# An antibody Fv against a fibronectin domain of contactin-6

Contactin-6 is a cell adhesion protein of the nervous system, and the target here was one fibronectin type-III domain of the mouse protein. The site lay across a beta sheet with exposed aromatic and aliphatic side chains, bordered by polar residues and a loop rich in proline and serine.

Target sequence: APRGTSVQSFSASEMEVSWNAIAWNRNTGRVLGYEVLYWTDNSKESMIGKIRVSGNVTTKNITGLRANTIYFASVRAYNTAGTGPSSLPVNVTTKKS

Starting Fv: VH: QVQLQESGPGLVKPSETLSLTCTVSGFTSDLDWDHWVRQAPGKGLEWLGVIDKYGKADYNTPFTSRLTISVDTSKNQFSLKLSSVTAADTAVYYCARQSRTTIPHWGQGTLVTVSS VL: EIVLTQSPDFQSVTPKEKVTITCRASQSVGYHVHWYQQKPDQSPKLLIKHASLSVSGIPSRFSGSGSGTDFTLTINSLEAEDAATYYCQQTHSLPYTFGQGTKLEIK

Predicted complex (target, then binder):
């Protein structure tokens, strides 16, 4: 799992998720990228948002969010074999609109 | 429905290793984490550590040198080993499942006494 | 490490009264506070999640409020079965921590 996952929100509709890159090693293989998972408390598993970014990216601004709403986020790496472990969730509340 | 059950010896001698296993029924997703929490008699809850289904663990600071948490996904189990125990490690030990952001599922707890 | 301090440590309460328990964090934890009830010889039971959100199967007399550093659990009309020890927990950052507990007794 990526270390140092954090999230901030400066607007009513967005949050920025950040993390530290996973270093190359023989056990992980080549990391193709990261997948950012996000949800609200009432989200069903099928409604969990997922956004992939390339392996040279360690931040993602997620848009289209509801105002004054608590969002949770988690990050995992992926490669051709699948995804790795998810980071423990972090959260932020979007601003009031 | 997720259910958790602790197992292991209830009596451990000082300086030896306390070893417990938690058996978890039900599916473990990439957004599930398993925790160990303990409670000394008459005292509050103390968080010990957490592990995911891939074996990545994090520990409470006082325990980093003595505590190992491991997982065996083929058996739906995760384990706690606490080395060099003293009487201060006497407690009820709970395993618990974090589902996404909260910890709603707890085992019944098992008392471990450290005594000669 | 984030220290959670509950108040009071102990309270003896008459049935039907409103009970308020507070939890103060040593630094901001956003909404990442959860409340547990623990009866003697039982495991903790989640009552309130994320400061104020209800948990399925928990009586509506239990409610929570707060954010940042100051949090409150309220029992609006105490029942006899509510005699227990109550803990707050933060999950804002590792290590996760619990408050020291508040023991409620019925007069």
């Amino acid at each position: 799992a990526p270390r140092g996952t954090s999230v901030q929100s400066f607007s009513a509709s967005e949050m920025e998720v950040s993390w530290n890159a996973i270093a190359w090693n023989r056990n992980t293989g080549r990391v193709l990228g990261y997948e950012v998972l996000y949800w609200t408390d009432n989200s069903k598993e099928s409604m969990i948002g997922k956004i992939r970014v390339s392996g040279n990216v360690t931040t993602k601004n997620i848009t289209g969010l509801r105002a004054n709403t608590i969002y949770f986020a988690s990050v995992r790496a992926y490669n051709t074999a699948g995804t790795g472990p998810s980071s423990l969730p972090v959260n932020v509340t979007t601003k009031k609109s | 429905q997720v259910q958790l059950q602790e197992s292991g010896p209830g009596l451990v001698k000082p300086s030896e290793t306390l070893s417990l296993t938690c058996t978890v029924s039900g599916f473990t997703s990439d957004l599930d984490w398993d925790h160990w929490v303990r409670q000394a008699p008459g005292k509050g809850l103390e968080w010990l550590g957490v592990i995911d289904k891939y074996g990545k663990a994090d520990y409470n600071t006082p325990f980093t040198s003595r505590l190992t948490i491991s997982v065996d996904t083929s058996k739906n189990q995760f384990s706690l080993k606490l080395s060099s125990v003293t009487a201060a490690d006497t407690a009820v030990y709970y395993c618990a499942r974090q589902s996404r952001t909260t910890i709603p599922h707890w085992g019944q707890g098992t008392l471990v006494t450290v005594s000669s | 490490e984030i220290v959670l301090t509950q108040s009071p440590d102990f309270q003896s309460v008459t049935p039907k009264e409103k009970v308020t328990i507070t939890c103060r964090a040593s630094q901001s934890v956003g909404y990442h506070v959860h409340w547990y009830q623990q009866k003697p010889d039982q495991s903790p039971k989640l009552l309130i999640k994320h400061a104020s959100l209800s948990v399925s199967g928990i009586p509506s007399r239990f409610s929570g409020s707060g954010s940042g550093t100051d949090f409150t659990l309220t029992i609006n009309s105490l029942e006899a079965e509510d005699a227990a020890t109550y803990y707050c927990q933060q999950t804002h950052s590792l290590p996760y921590t619990f408050g020291q507990g508040t023991k409620l007794e019925i007069k």

All structures and effects on binding were computed, and none has been tested experimentally. Binder residues are labeled VH or VL, and numbering runs sequentially along each chain. Each candidate carried one swap and was compared with the parent, the best design up to that point.

## CDR-H2 and CDR-H3

As far as predicted binding went, VH Y54->M was about neutral. The tyrosine had rested against target G84 and P85, while methionine kept only the proline, which VH D52 now also touched. Either side chain seemed able to cover the proline ring, and the parent kept its tyrosine.

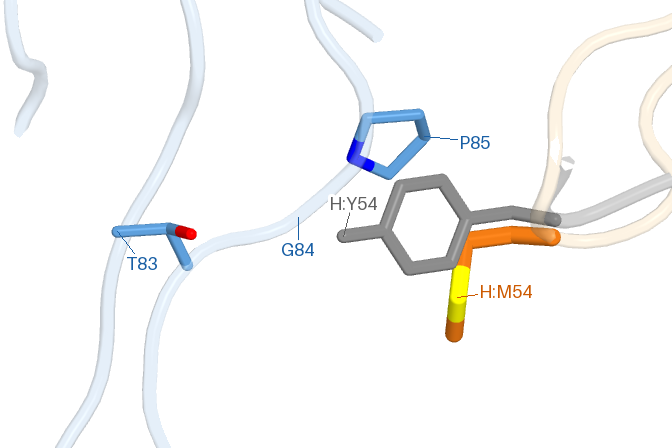
VH Y54->M beside target T83, G84 and P85, with the old side chain gray, the new one orange and target residues blue. Here and below, any dashes link polar atoms that lie close in one sampled model; only those that persist from model to model count as bonds in the text.

VH K56->E raised predicted binding. The lysine in CDR-H2 had no lasting contact with the target, whereas glutamate hydrogen-bonded to the backbone of target A1 and lay against P85. A carboxylate can accept a hydrogen bond from a backbone nitrogen, which a charged lysine cannot, and that may explain the gain. This candidate became the parent.

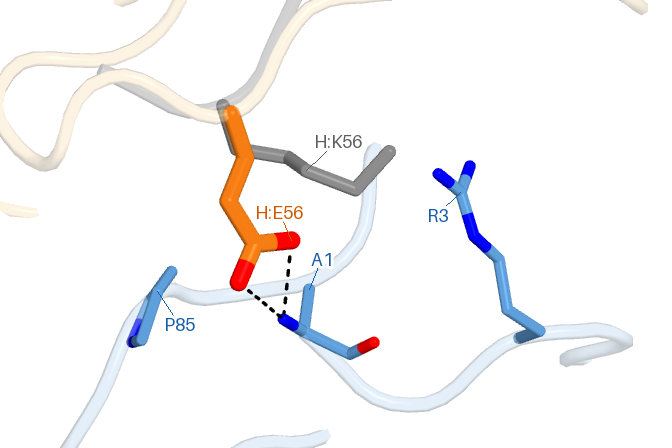
VH K56->E near target A1, R3 and P85.

Set against that parent, VH R100->L was predicted to bind far more weakly. This CDR-H3 arginine had lain along target W39 and I48, hydrogen-bonded to the backbone of S43 and formed a salt bridge with E45. The leucine complex could not be modeled with confidence, so its contacts are unknown, but leucine has no way to make those polar bonds. Arginine stayed.

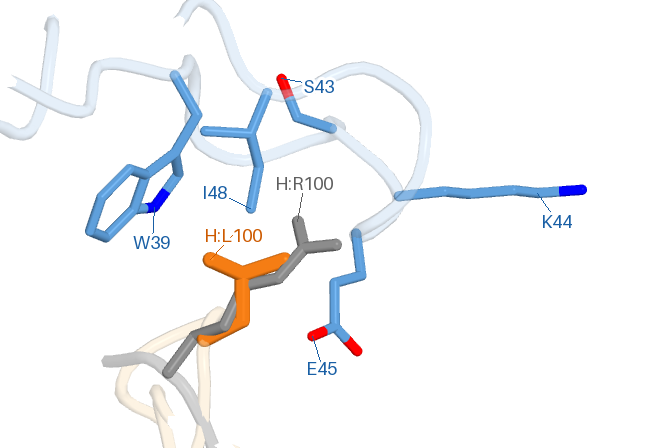
VH R100->L among target W39, S43, E45 and I48.

## The VL loops at target T93 and L88

The binder with VL Y31->Q was a stronger predicted hit than the parent. In the parent, this CDR-L1 tyrosine only grazed target T93, while glutamine formed a hydrogen bond with it. A flexible amide probably suited the small polar threonine better than a rigid ring did. The swap was carried forward alongside VH E56.

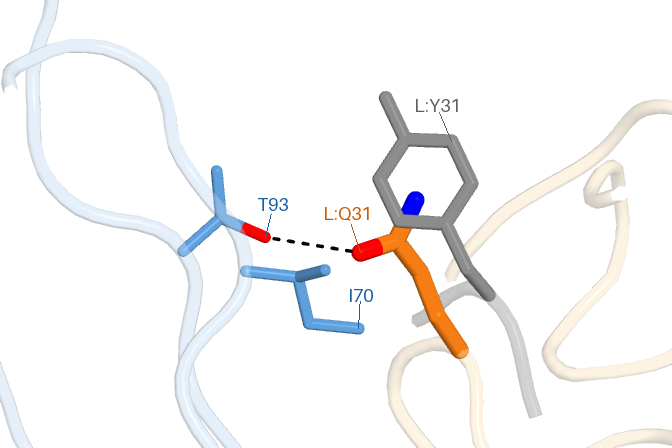
VL Y31->Q beside target I70 and T93.

Modeled binding under VL L94->Y was severely impaired. The CDR-L3 leucine had sat against target L88, and so did the tyrosine, so the contacts alone do not explain the drop. Perhaps the larger, flatter side chain fitted less well there. The swap was dropped.

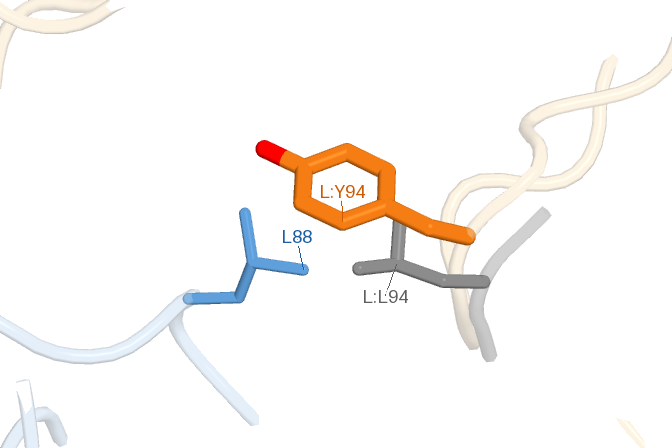
VL L94->Y next to target L88.

## CDR-H1 and CDR-L3

Under VH D30->L, predicted binding was worse. The CDR-H1 aspartate had formed a salt bridge with target R76, and its backbone had hydrogen-bonded to target S86. Leucine made neither bond and merely brushed target L37, E45 and S86, apparently a poor trade for a charge pair. The parent was unchanged.

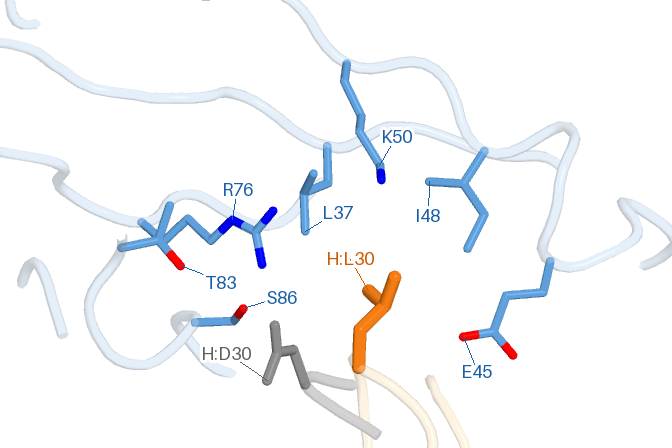
VH D30->L with target L37, E45, R76 and S86.

For expected binding, VL Y96->W was detrimental. The CDR-L3 tyrosine had only skimmed target L88, and tryptophan found no stable contact. Elsewhere, VH D30 lost its backbone bond to target S86, VH L31 left target L37, and VH T101 left target P89, although VL H50 gained target I70. The bigger ring may have shifted how the whole Fv sat, and it was not kept.

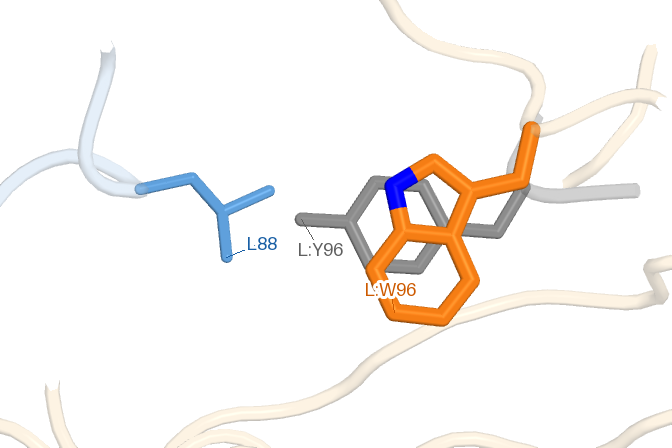
VL Y96->W near target L88.

VL L94->D lowered predicted binding sharply. No reliable model of the complex emerged, so nothing firm can be said about the aspartate's contacts. Replacing leucine's nonpolar contact with target L88 by a charge was probably costly, since a carboxylate gains little there in return for shedding water. Together with the tyrosine result, this suggested a need for both the shape and the greasiness of leucine, which stayed.

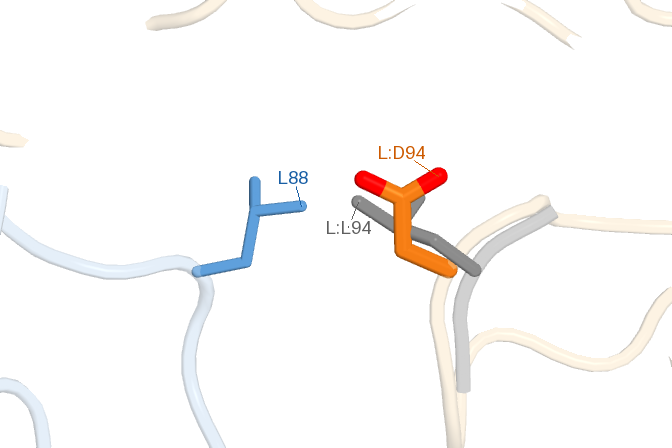
VL L94->D next to target L88.

Compared with the parent, the VH D30->S candidate had inferior predicted binding. Serine preserved the backbone bond to target S86 and still reached R76, but through a hydrogen bond in place of the salt bridge. Since both a nonpolar and a neutral polar residue fell short, the negative charge itself appeared to matter. Aspartate was retained.

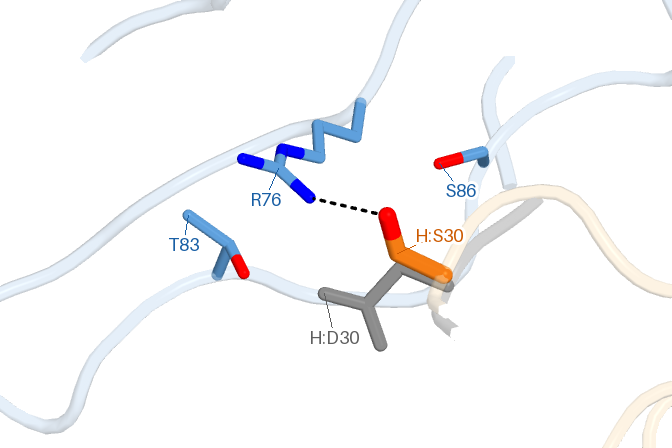
VH D30->S with target R76, T83 and S86.

## CDR-H3 on the aromatic patch

The binder with VH T101->V was a weaker predicted hit. Threonine had nestled against target W39, F72 and P89, and valine kept the last two but lost W39. The side chains are nearly the same size, differing by a hydroxyl versus a methyl, so the hydroxyl may have helped position the loop. The parent kept threonine.

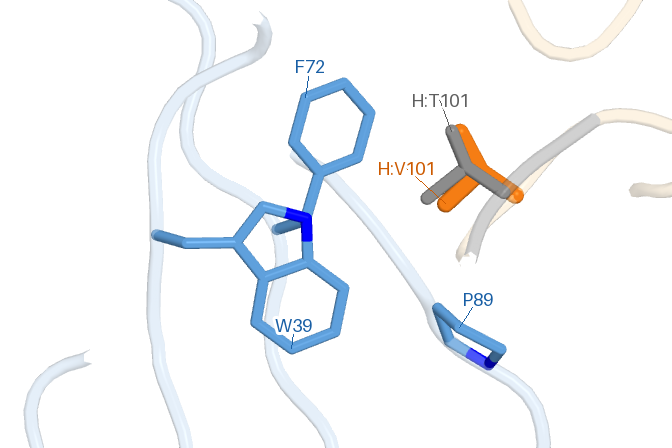
VH T101->V among target W39, F72 and P89.

Computed binding under VH R100->L, now tried in the parent carrying VL Q31, was impaired, though less drastically than before. This time leucine could be placed, and it touched target W39. It missed target I48, the hydrogen bond to the S43 backbone and the salt bridge with E45. Arginine seemed to contribute through both its long stem and its charged tip, and it stayed again.

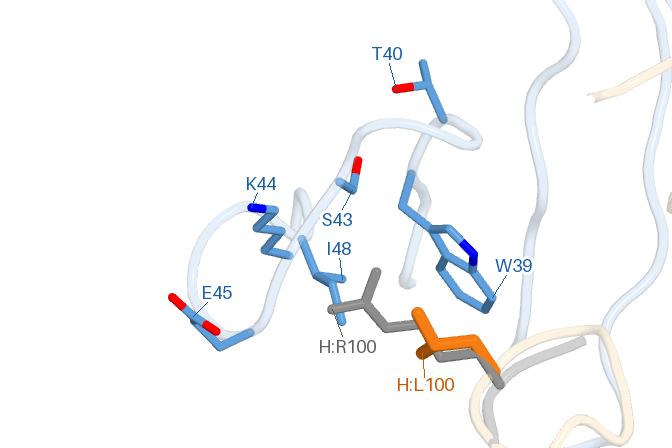
VH R100->L with target W39, S43, E45 and I48.

## VL against the target's strands

Under VL H32->S, predicted binding was better. The CDR-L1 histidine had pressed against target N91 and hydrogen-bonded to both its side chain and its backbone. Serine kept just the side-chain bond, so the contacts do not account for the gain. One possibility is that the smaller residue made that bond with less crowding. This candidate became the parent.

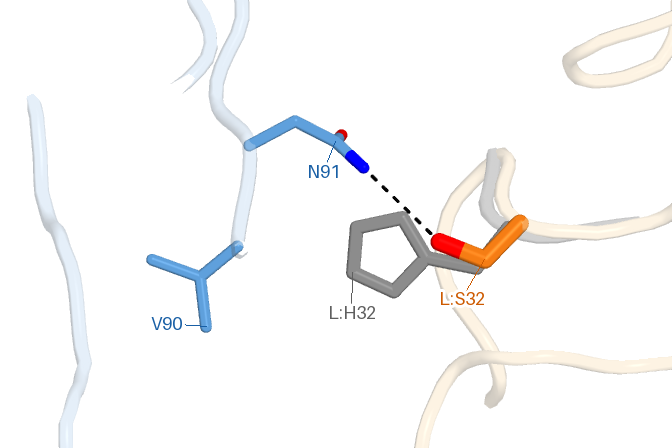
VL H32->S beside target V90 and N91.

As far as modeled binding went, VL H50->R was strongly detrimental. The CDR-L2 histidine had leaned on target F72. Arginine kept that contact, reached target I70 and formed a salt bridge with D41, but VL Q31 lost its hydrogen bond to target T93 and VH W33 lost touch with target S87. The long side chain may have displaced its neighbors while adding little at D41, which VL K49 had already paired with in the starting design. Histidine remained.

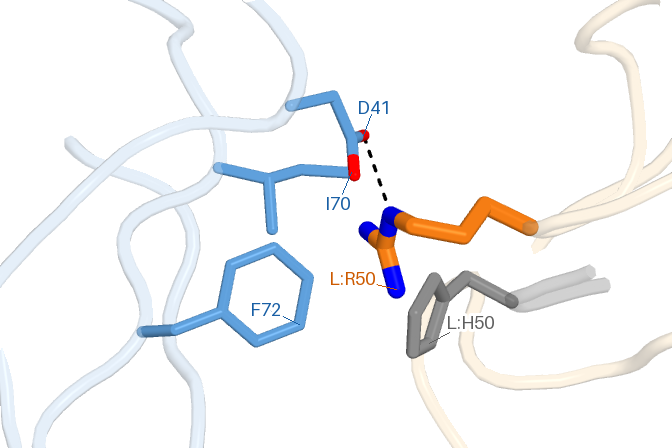
VL H50->R with target D41, I70 and F72.

## VH along the target's proline-rich loop

VH Q98->W lowered expected binding. The CDR-H3 glutamine had made only glancing contact with target L88 and P89, and tryptophan made none that persisted. VH R100 gained contacts with target W39 and E45, but VH T101 came away from W39 and F72, and VH D30 lost its backbone bond to target S86. The added bulk probably rearranged the loop, and the swap was set aside.

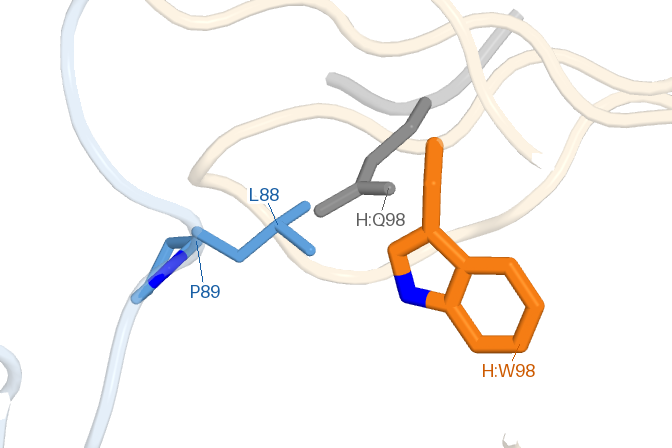
VH Q98->W near target L88 and P89.

Set against the parent, VH E56->I was predicted to be the inferior binder. Glutamate had rested on target A1 and hydrogen-bonded to its backbone, whereas isoleucine only brushed target P85. As with the original lysine, the missing hydrogen-bond acceptor was a plausible cause. Glutamate stayed.

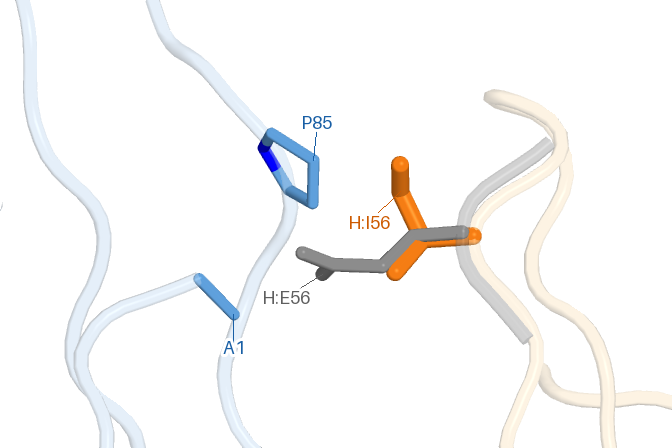
VH E56->I near target A1 and P85.

## The whole interface

The best design overall carried VH K56->E + VL Y31->Q + VL H32->S. It was predicted to bind far better than the start, and its interface was modeled with confidence.

Final Fv: VH: QVQLQESGPGLVKPSETLSLTCTVSGFTSDLDWDHWVRQAPGKGLEWLGVIDKYGEADYNTPFTSRLTISVDTSKNQFSLKLSSVTAADTAVYYCARQSRTTIPHWGQGTLVTVSS VL: EIVLTQSPDFQSVTPKEKVTITCRASQSVGQSVHWYQQKPDQSPKLLIKHASLSVSGIPSRFSGSGSGTDFTLTINSLEAEDAATYYCQQTHSLPYTFGQGTKLEIK

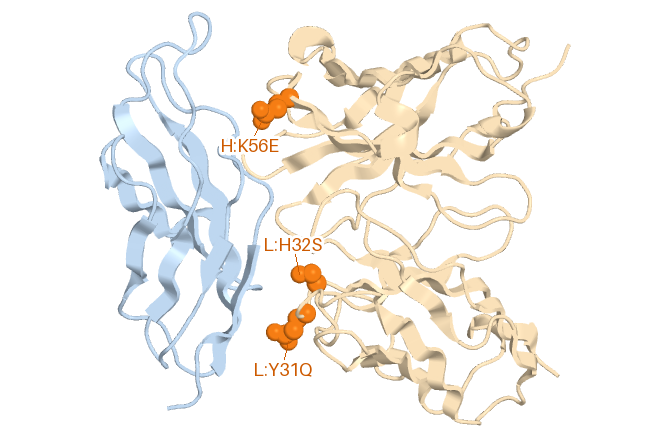
The whole final complex, with the target pale blue, the binder pale orange and the side chains that differ from the start as orange spheres.

The predictions favored a binder that covered the target's nonpolar patch and met the surrounding polar groups with matching partners. At the patch, they preferred arginine at VH 100, spanning target W39, I48, S43 and E45, and threonine at VH 101, against target W39, F72 and P89. Histidine at VL 50 suited target F72, and leucine at VL 94 suited target L88. VH L31 and VH W33 also covered this surface but were never varied.

Around the rim, the models favored acidic side chains at VH 30, facing target R76, and at VH 56, facing the backbone of target A1. They favored neutral hydrogen-bonding residues in CDR-L1, with glutamine at VL 31 for target T93 and serine at VL 32 for target N91. VH 54 accepted tyrosine or methionine. Salt bridges from VH D58 to target R3 and from VL K49 to target D41 were present but not probed.

The predictions argued against removing the charges at VH 30, 56 and 100, putting tyrosine or aspartate at VL 94, or placing tryptophan at VH 98 or VL 96. They also disfavored arginine at VL 50, where extra local contacts came with losses elsewhere in the interface.